# Side-chain substitutions in a minibinder against archaeal HypA

The target is the archaeal hydrogenase maturation factor HypA, a protein that helps deliver nickel to [NiFe] hydrogenases. The site combines a helical patch near its N-terminus with a long loop and short strand segments near its C-terminus. The binder has 84 residues and faces the site with three strands, their loops and a helix.

Target sequence: MHEVSVMADLIEAIKKELERYDVVSVKEVYLIVGKLTNLGSEQLEFAFEIMSKDSILDGSKLTIKEEEIEVRCSQCGYEGPVNNMDIGEESHFSVPILSCPKCGSAVIITAGKSCRVSSIDIEEAD

Starting binder: QLKNLPPLLYAEKEPFGVLLQFQFGGKTAAAFVEDVSDEELKEVIEKMIKKLEKIDSEEAKEFIEFLKEILEEGPEYIKYLIFQ

Predicted complex (target, then binder):
């Protein structure tokens, strides 16, 4: 459900970015989706396929890269990923409980919340 | 800052939702909510409580009591912090 509205916004942003180029066709769209967003890749791919029809994006491929959760610890200076056990197994409404994997202190989340187009592979006019 | 409360709710508005972060006793509980509605917030809080019940610490118990208080009074406090 909300994957559809997210994809609509992303497609609008893609079309706006493509105005900067003389696009003949779009081959591939690269999307970064953070684990914290709880967005389903299959639902996003389905929405993209449906919404891209009859547009400049028709026939293009969507490739989704999952952004891992990363944290920063002010106590010991750790920066990086968290233990997989802390993330959990749930799909929607996931509630990770995180701590510094080095010292066990509370952390600040620095990655894993993205939902953005990272690049678009296009064919330009000569 | 406040000894009797978990660290302040850290809310980040994202294009497609709000990331909530609560700090308690050397841990950070996080949740991403798409729609800041009473129903979604209650579900998130209930899931958070269930995960915290598996942690055997006094800090987790104190945070659970805080979360139960929010469930009882409704999530208006969290909404206030988000929209501040």
């Amino acid at each position: 459900m909300h994957e559809v509205s997210v994809m609509a916004d992303l497609i609008e942003a893609i079309k706006k970015e493509l105005e900067r180029y003389d696009v003949v066709s779009v081959k591939e769209v690269y999307l970064i989706v953070g684990k914290l967003t709880n967005l389903g890749s299959e639902q996003l791919e389905f929405a993209f396929e449906i919404m891209s029809k009859d547009s400049i994006l028709d026939g293009s491929k969507l490739t989704i890269k999952e952004e891992e959760i990363e944290v920063r610890c002010s106590q010991c200076g750790y920066e990086g990923p968290v233990n997989n056990m802390d993330i959990g197994e749930e799909s929607h409404f996931s509630v990770p409980i995180l701590s510094c994997p080095k010292c066990g202190s509370a952390v600040i989340i620095t990655a894993g919340k993205s939902c953005r187009v990272s690049s678009i592979d296009i064919e330009e006019a000569d | 800052q406040l000894k009797n409360l978990p660290p302040l709710l850290y809310a980040e508005k994202e294009p497609f939702g709000v990331l909530l972060q609560f700090q308690f006793g050397g841990k950070t509980a996080a949740a991403f909510v798409e729609d800041v509605s009473d129903e979604e917030l209650k579900e998130v809080i209930e899931k958070m409580i269930k995960k915290l019940e598996k942690i055997d610490s006094e800090e987790a118990k104190e945070f659970i009591e805080f979360l139960k208080e929010i469930l009882e009074e409704g999530p208006e406090y969290i909404k206030y912090l988000i929209f501040q």

Every structure and binding effect described here is computed, not measured. Each variant is made from and compared with the baseline, meaning the best design so far.

## G26->N/A30->S/K51->E

Binder G26 and A30 make backbone hydrogen bonds with target A106 and P96, respectively. K51, in the first helix, bonds to the backbone of target V95 and lies against V95 and I97. The combination is predicted to be neutral and is not kept.

N26 adds contacts with target G104 and S105, and S30 adds a hydrogen bond to P96, while E51 only grazes its partners. Gains and losses may cancel.

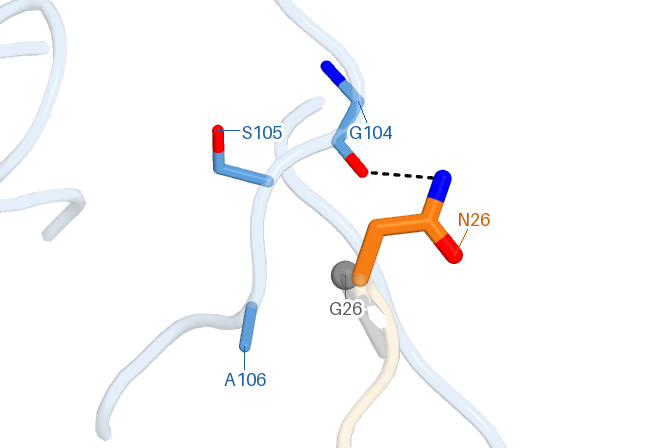
Binder G26->N beside target G104, S105 and A106, with the old side chain gray, the new one orange and target residues blue. Here and below, any dashes link polar atoms that lie close in one sampled model; a bond that most other predictions lack is treated as absent in the text.

## E14->K

E14, on the binder's first strand, forms a salt bridge with target K113. With lysine here, predicted affinity is much lower, and no reliable bound structure emerges. The likely cause is that an attractive charge pair becomes a repulsive one.

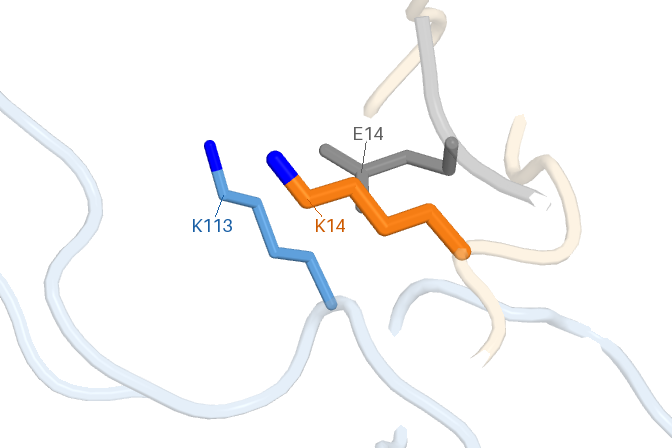
E14->K next to target K113.

## F32->I

F32, on the third strand, rests against target L36 and T37. Isoleucine is predicted to be deleterious. The resulting complex is uncertain, but since both residues are hydrophobic, the ring's reach and flat shape probably matter.

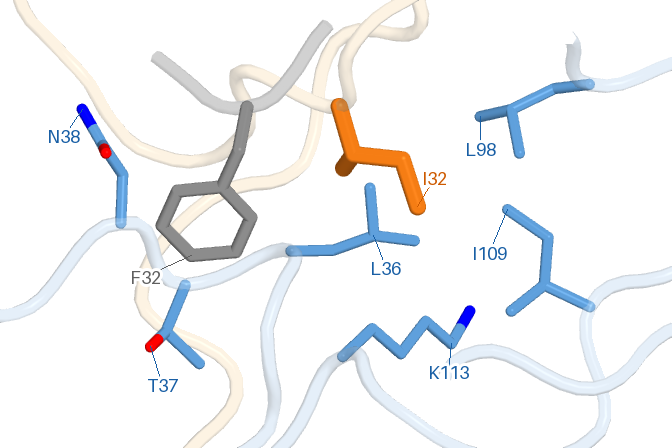
F32->I with target L36, T37, N38, L98, I109 and K113.

## Q23->A/K47->V/M48->W

Q23, on the second strand, touches target A106 and hydrogen bonds to the V107 backbone. In the binder's helix, K47 bonds to the backbone of target H92 and leans on F93, while M48 meets target V95. Together the substitutions are predicted to be strongly deleterious.

The binder cannot be placed with confidence. Lost hydrogen bonds or crowding by tryptophan could be responsible, and this variant cannot separate them.

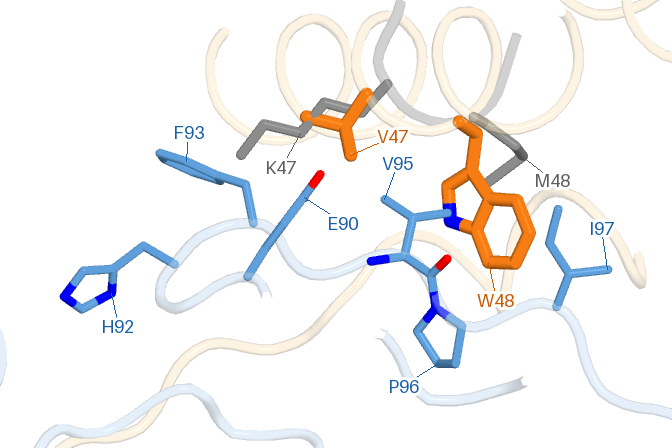
K47->V and M48->W overlaid on the baseline pose, near target H92, F93, V95 and I97.

## E34->Y

E34, in the loop after the third strand, touches target H2 and hydrogen bonds to it. Predicted affinity is higher with tyrosine, and this variant becomes the baseline.

Y34 lies against target H2, V6, T37 and L39 and bonds to the T37 backbone. In this setting, the ring plausibly helps by covering more of the helical patch while still offering a polar group.

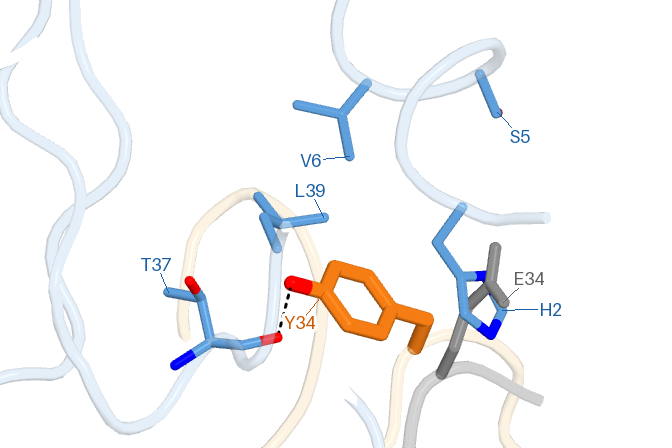
E34->Y among target H2, S5, V6, T37 and L39.

## F16->L/E43->R/I55->V

F16, in a binder loop, nestles against target V6, D9, L10 and C115. Helix residue E43 just brushes target F93, and loop residue I55 contacts target I97. This set is predicted to be highly deleterious, with no dependable binding geometry. Loss of the F16 ring is a reasonable suspect given its broad contact, but it is not tested alone.

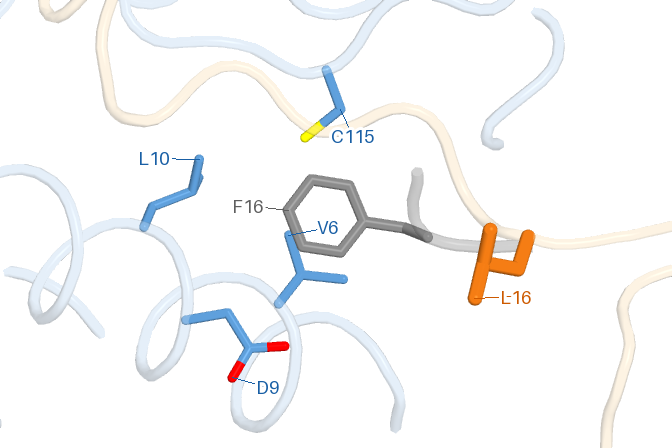
F16->L overlaid on the baseline pose, with target V6, D9, L10 and C115.

## E14->D

Binder E14 both rests on target K113 and pairs with its charge. Shortening it to aspartate leaves predicted affinity about the same, so the baseline keeps E14.

D14 retains the salt bridge without the packing, and binder K47 picks up contact with target V95. Taken with E14->K, this suggests that charge matters more here than length.

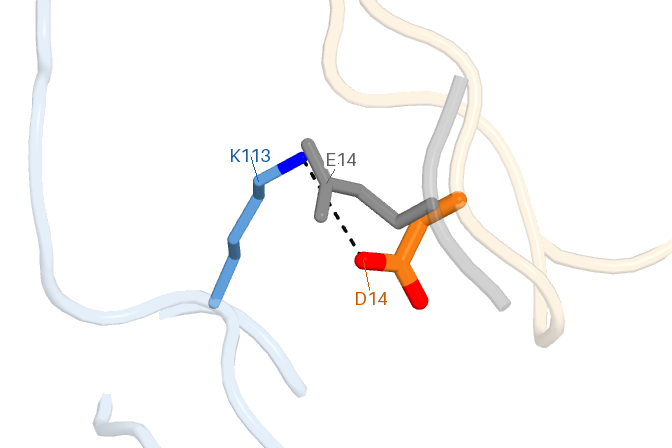
E14->D next to target K113.

## T28->F

T28, on the third strand, pairs its backbone with target L98, touches V107 and hydrogen bonds to the V107 backbone. Predicted affinity is far lower with phenylalanine, and the new contacts cannot be established. The substitution removes a hydroxyl and probably forces a large ring into a place where the two backbones run close together.

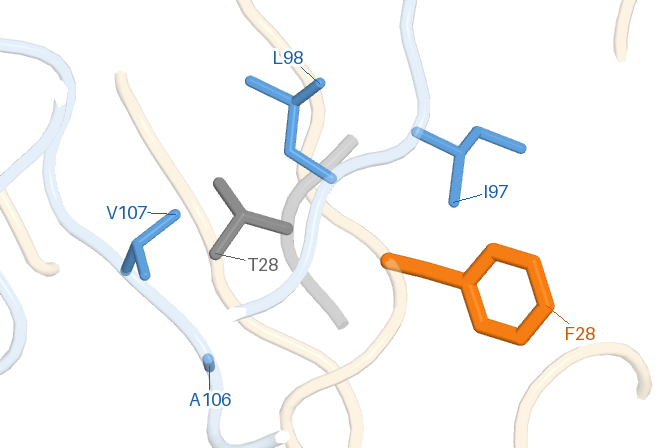
T28->F overlaid on the baseline pose, with target I97, L98, A106 and V107.

## Q21->W

Q21, on the second strand, lies against target I109 and hydrogen bonds to its backbone. Tryptophan is predicted to be strongly deleterious. No trustworthy arrangement of the complex results, but a rigid indole may be unable to fit or bond as the flexible amide does.

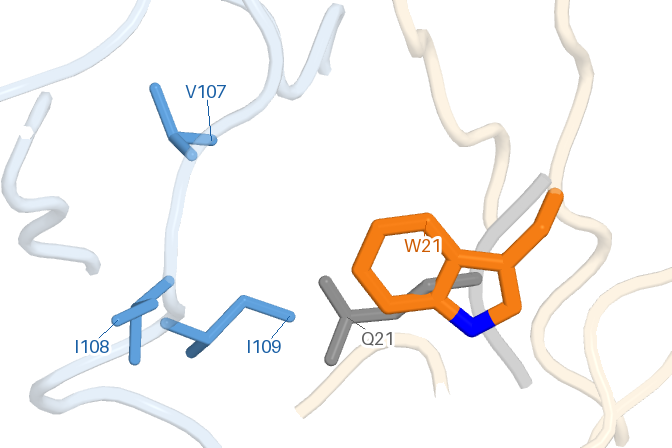
Q21->W beside target V107, I108 and I109.

## F16->N/Q21->V/Y34->S

Binder F16 and Y34 cover the helical patch around target V6, while Q21 bonds to the backbone of target I109. Replacing all three gives much lower predicted affinity and leaves the binding mode unresolved. Removing both rings probably strips away considerable packing, though the share of each substitution is unknown.

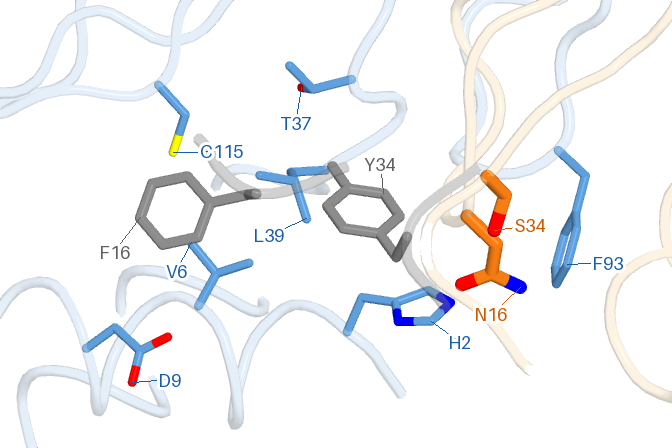
F16->N and Y34->S overlaid on the baseline pose, near target H2, V6, D9, T37, L39 and C115.

## Q21->I

Here the glutamine that bonds to target I109 becomes a branched, nonpolar residue. The change is predicted to be highly deleterious, and the binder has no well-defined placement. Losing the hydrogen bond may be costly on this particular baseline, although that would not make the bond essential in every setting.

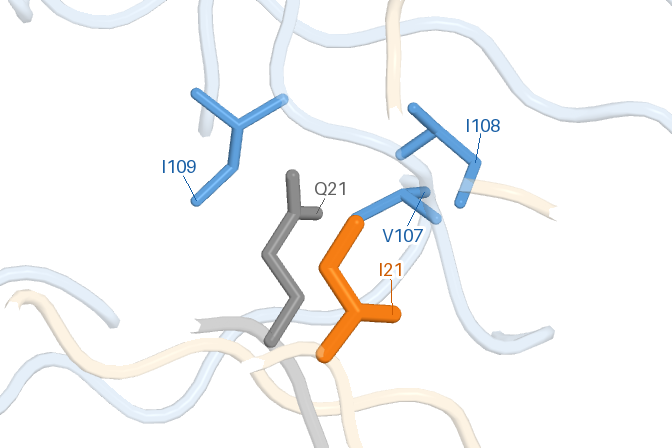
Q21->I overlaid on the baseline pose, beside target V107, I108 and I109.

## A29->S/Y34->F/M48->G

A29, on the third strand, has only glancing contact with target P96 and I97. Binder Y34 bonds to the backbone of target T37, and M48 sits against target V95. For this variant, predicted affinity is far lower.

There is no reliable complex to inspect. F34 lacks the tyrosine hydroxyl, while G48 gives up a hydrophobic side chain and may loosen the helix, but no single substitution can be blamed.

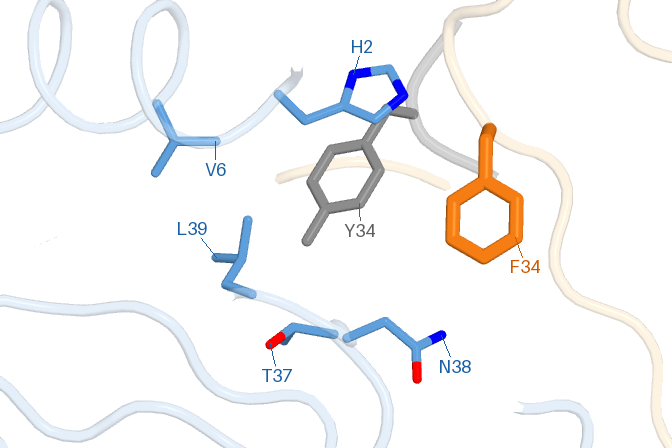
Y34->F overlaid on the baseline pose, with target H2, V6, T37, N38 and L39.

## K27->Y

K27, on the third strand, lies along target I97. Tyrosine is predicted to be beneficial and joins Y34 in the baseline.

Y27 also contacts I97, and an aromatic face probably suits that nonpolar side chain better than a flexible, charged lysine does. The surroundings shift too: binder G26 trades its backbone bond with target A106 for one with S99, binder K47 gains target V95, and binder F24 and I55 lose contact with I97.

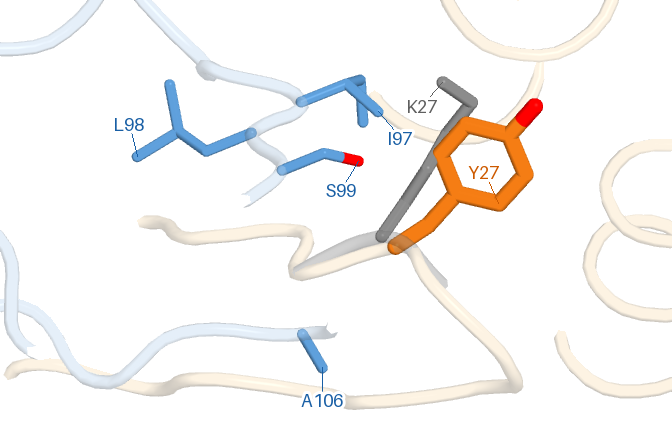
K27->Y with target I97, L98, S99 and A106.

## L8->T

L8, on the binder's first strand, makes no consistent contact with HypA. Threonine is predicted to be neutral, and the baseline is unchanged. T8 does not engage the target either, which probably explains the indifference.

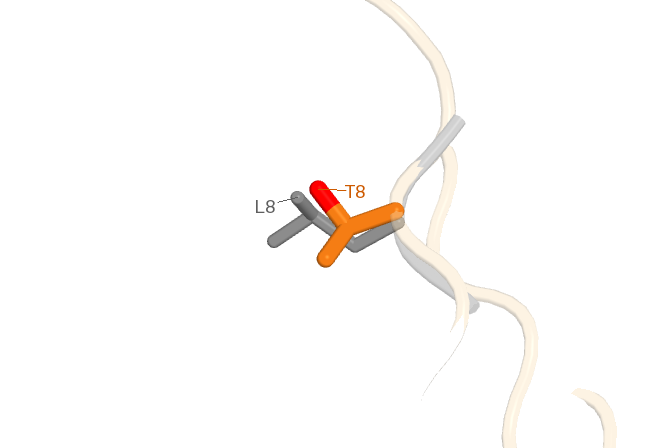
L8->T, with no target residue close enough to be drawn.

## D35->N

Binder loop residue D35 only skims target H2. Predicted affinity is essentially unchanged with asparagine, so D35 stays. N35 makes the same marginal contact, suggesting that this charge contributes little.

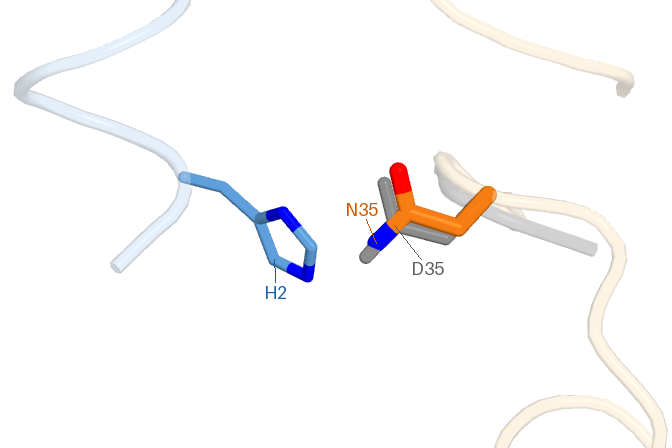
D35->N near target H2.

## L8->T/Q21->I/Y34->E

Binder L8 lies outside the interface, and Q21 now touches target I109 without its earlier hydrogen bond. Y34 covers target H2, V6 and L39 and bonds to the T37 backbone. The combination is predicted to be beneficial, and all three substitutions enter the baseline.

T8 stays clear of the target, I21 scarcely reaches I109, and E34 regains its hydrogen bond to H2. Elsewhere, binder T28, A31 and I55 gain packing on target L98, V95 and I97, respectively. Binder Q23, G26 and K51 lose, in the same order, packing on target A106, the bond to S99 and packing on V95.

The local contacts do not explain the result. Earlier predictions were indifferent to T8, strongly against I21, and in favor of Y34 over E34. Perhaps the binder sits differently with Y27 present, making Q21 and Y34 dispensable, but the gain can only be assigned to the whole set.

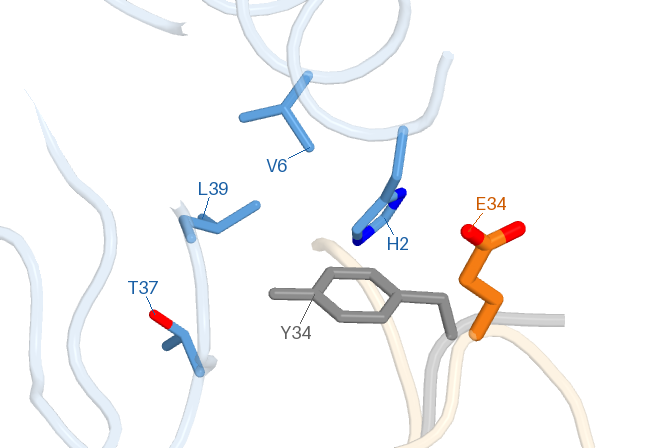
Y34->E among target H2, V6, T37 and L39.

## Y27->K

Y27 rests on target I97, and this substitution restores the starting lysine. Predicted affinity is lower, so Y27 stays.

K27 still touches I97, while binder G26 regains its bond to target S99 and K51 its packing on target V95. Tyrosine is thus preferred in two backgrounds, which supports the idea that the kind of surface offered to I97 matters.

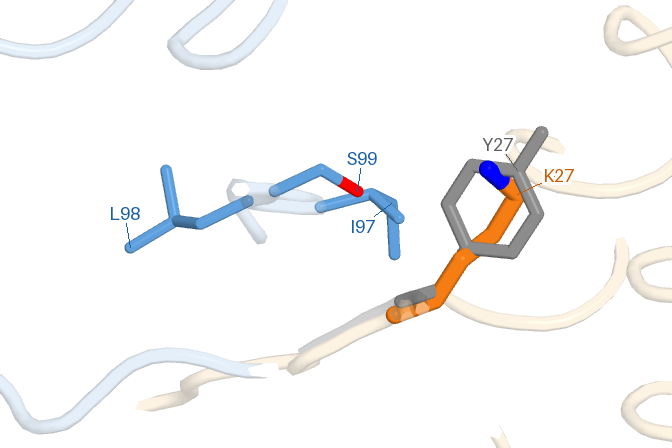
Y27->K with target I97, L98 and S99.

## F16->D/G26->N/E34->S

Binder F16 contacts target V6, D9, L10 and C115, G26 sits loosely beside the target's long loop, and E34 bonds to target H2. These substitutions are predicted to be strongly deleterious.

D16 keeps only V6, N26 meets target G104 and S105, and S34 touches H2 without a hydrogen bond. Swapping a ring for a negative charge near target D9 is a plausible cause, though the other changes may contribute.

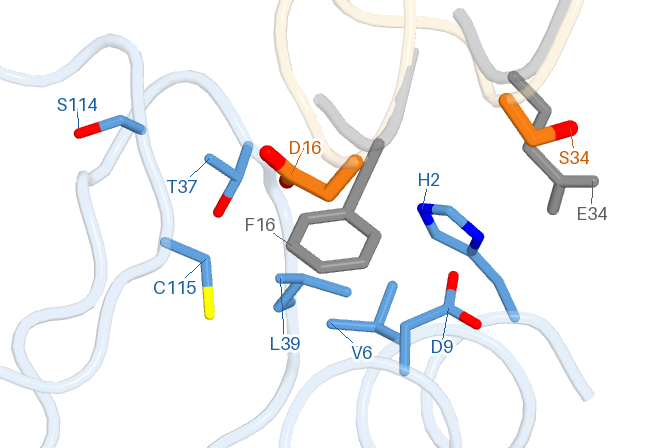
F16->D and E34->S near target H2, V6, D9, T37, L39 and C115.

## G26->L

G26, in the turn between the second and third strands, lightly contacts target L98, S99, G104, S105 and A106. Leucine makes predicted affinity much lower, with no convincing bound structure. Asparagine was accommodated here in a neutral combination, so the trouble may be leucine's nonpolar bulk more than the mere presence of a side chain.

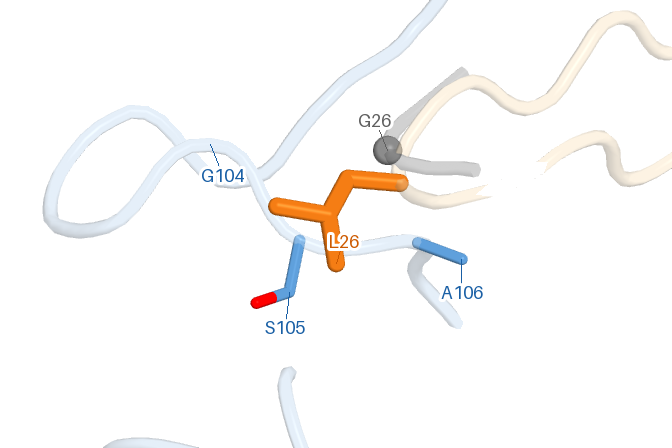
G26->L overlaid on the baseline pose, beside target G104, S105 and A106.

## The resulting design: L8->T/Q21->I/K27->Y

Best design overall: QLKNLPPTLYAEKEPFGVLLIFQFGGYTAAAFVEDVSDEELKEVIEKMIKKLEKIDSEEAKEFIEFLKEILEEGPEYIKYLIFQ

It differs from the start by L8->T/Q21->I/K27->Y, with position 34 back at glutamate. Its predicted affinity is much higher than that of the starting binder, and its interface is modelled with confidence.

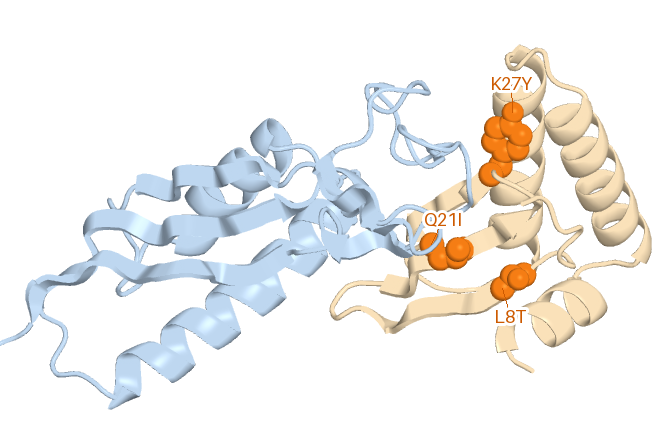
The final complex, with HypA pale blue, the binder pale orange and the side chains from L8->T/Q21->I/K27->Y as orange spheres.

## What HypA wants from a binder

The predictions favor a binder strand running closely along the target's long loop. Binder T28 and A30 pair with the backbone of target L98 and P96, while Q23 and T28 bond to the backbone of target V107. Position 28 appears to suit a small polar residue, and the turn at 26 suits glycine, with asparagine tolerated in one combination.

Around that strand, they favor nonpolar cover for target V95 and I97, supplied by binder A31, M48, L52, I55 and the aliphatic parts of K47 and K51. Tyrosine at 27 is the best-supported improvement. On the helical patch, phenylalanine is preferred to isoleucine at 32, and the ring at 16 looks worth keeping, although it is only ever replaced alongside other residues. Near target K113, the favored design has acidic residues at 12 and 14, and either glutamate or aspartate serves at 14.

The predictions argue against a positive charge at 14, bulky hydrophobic residues at 26 or 28, and tryptophan at 21. Other choices at 21 and 34 depend on the rest of the binder, so they are best reassessed whenever the baseline changes.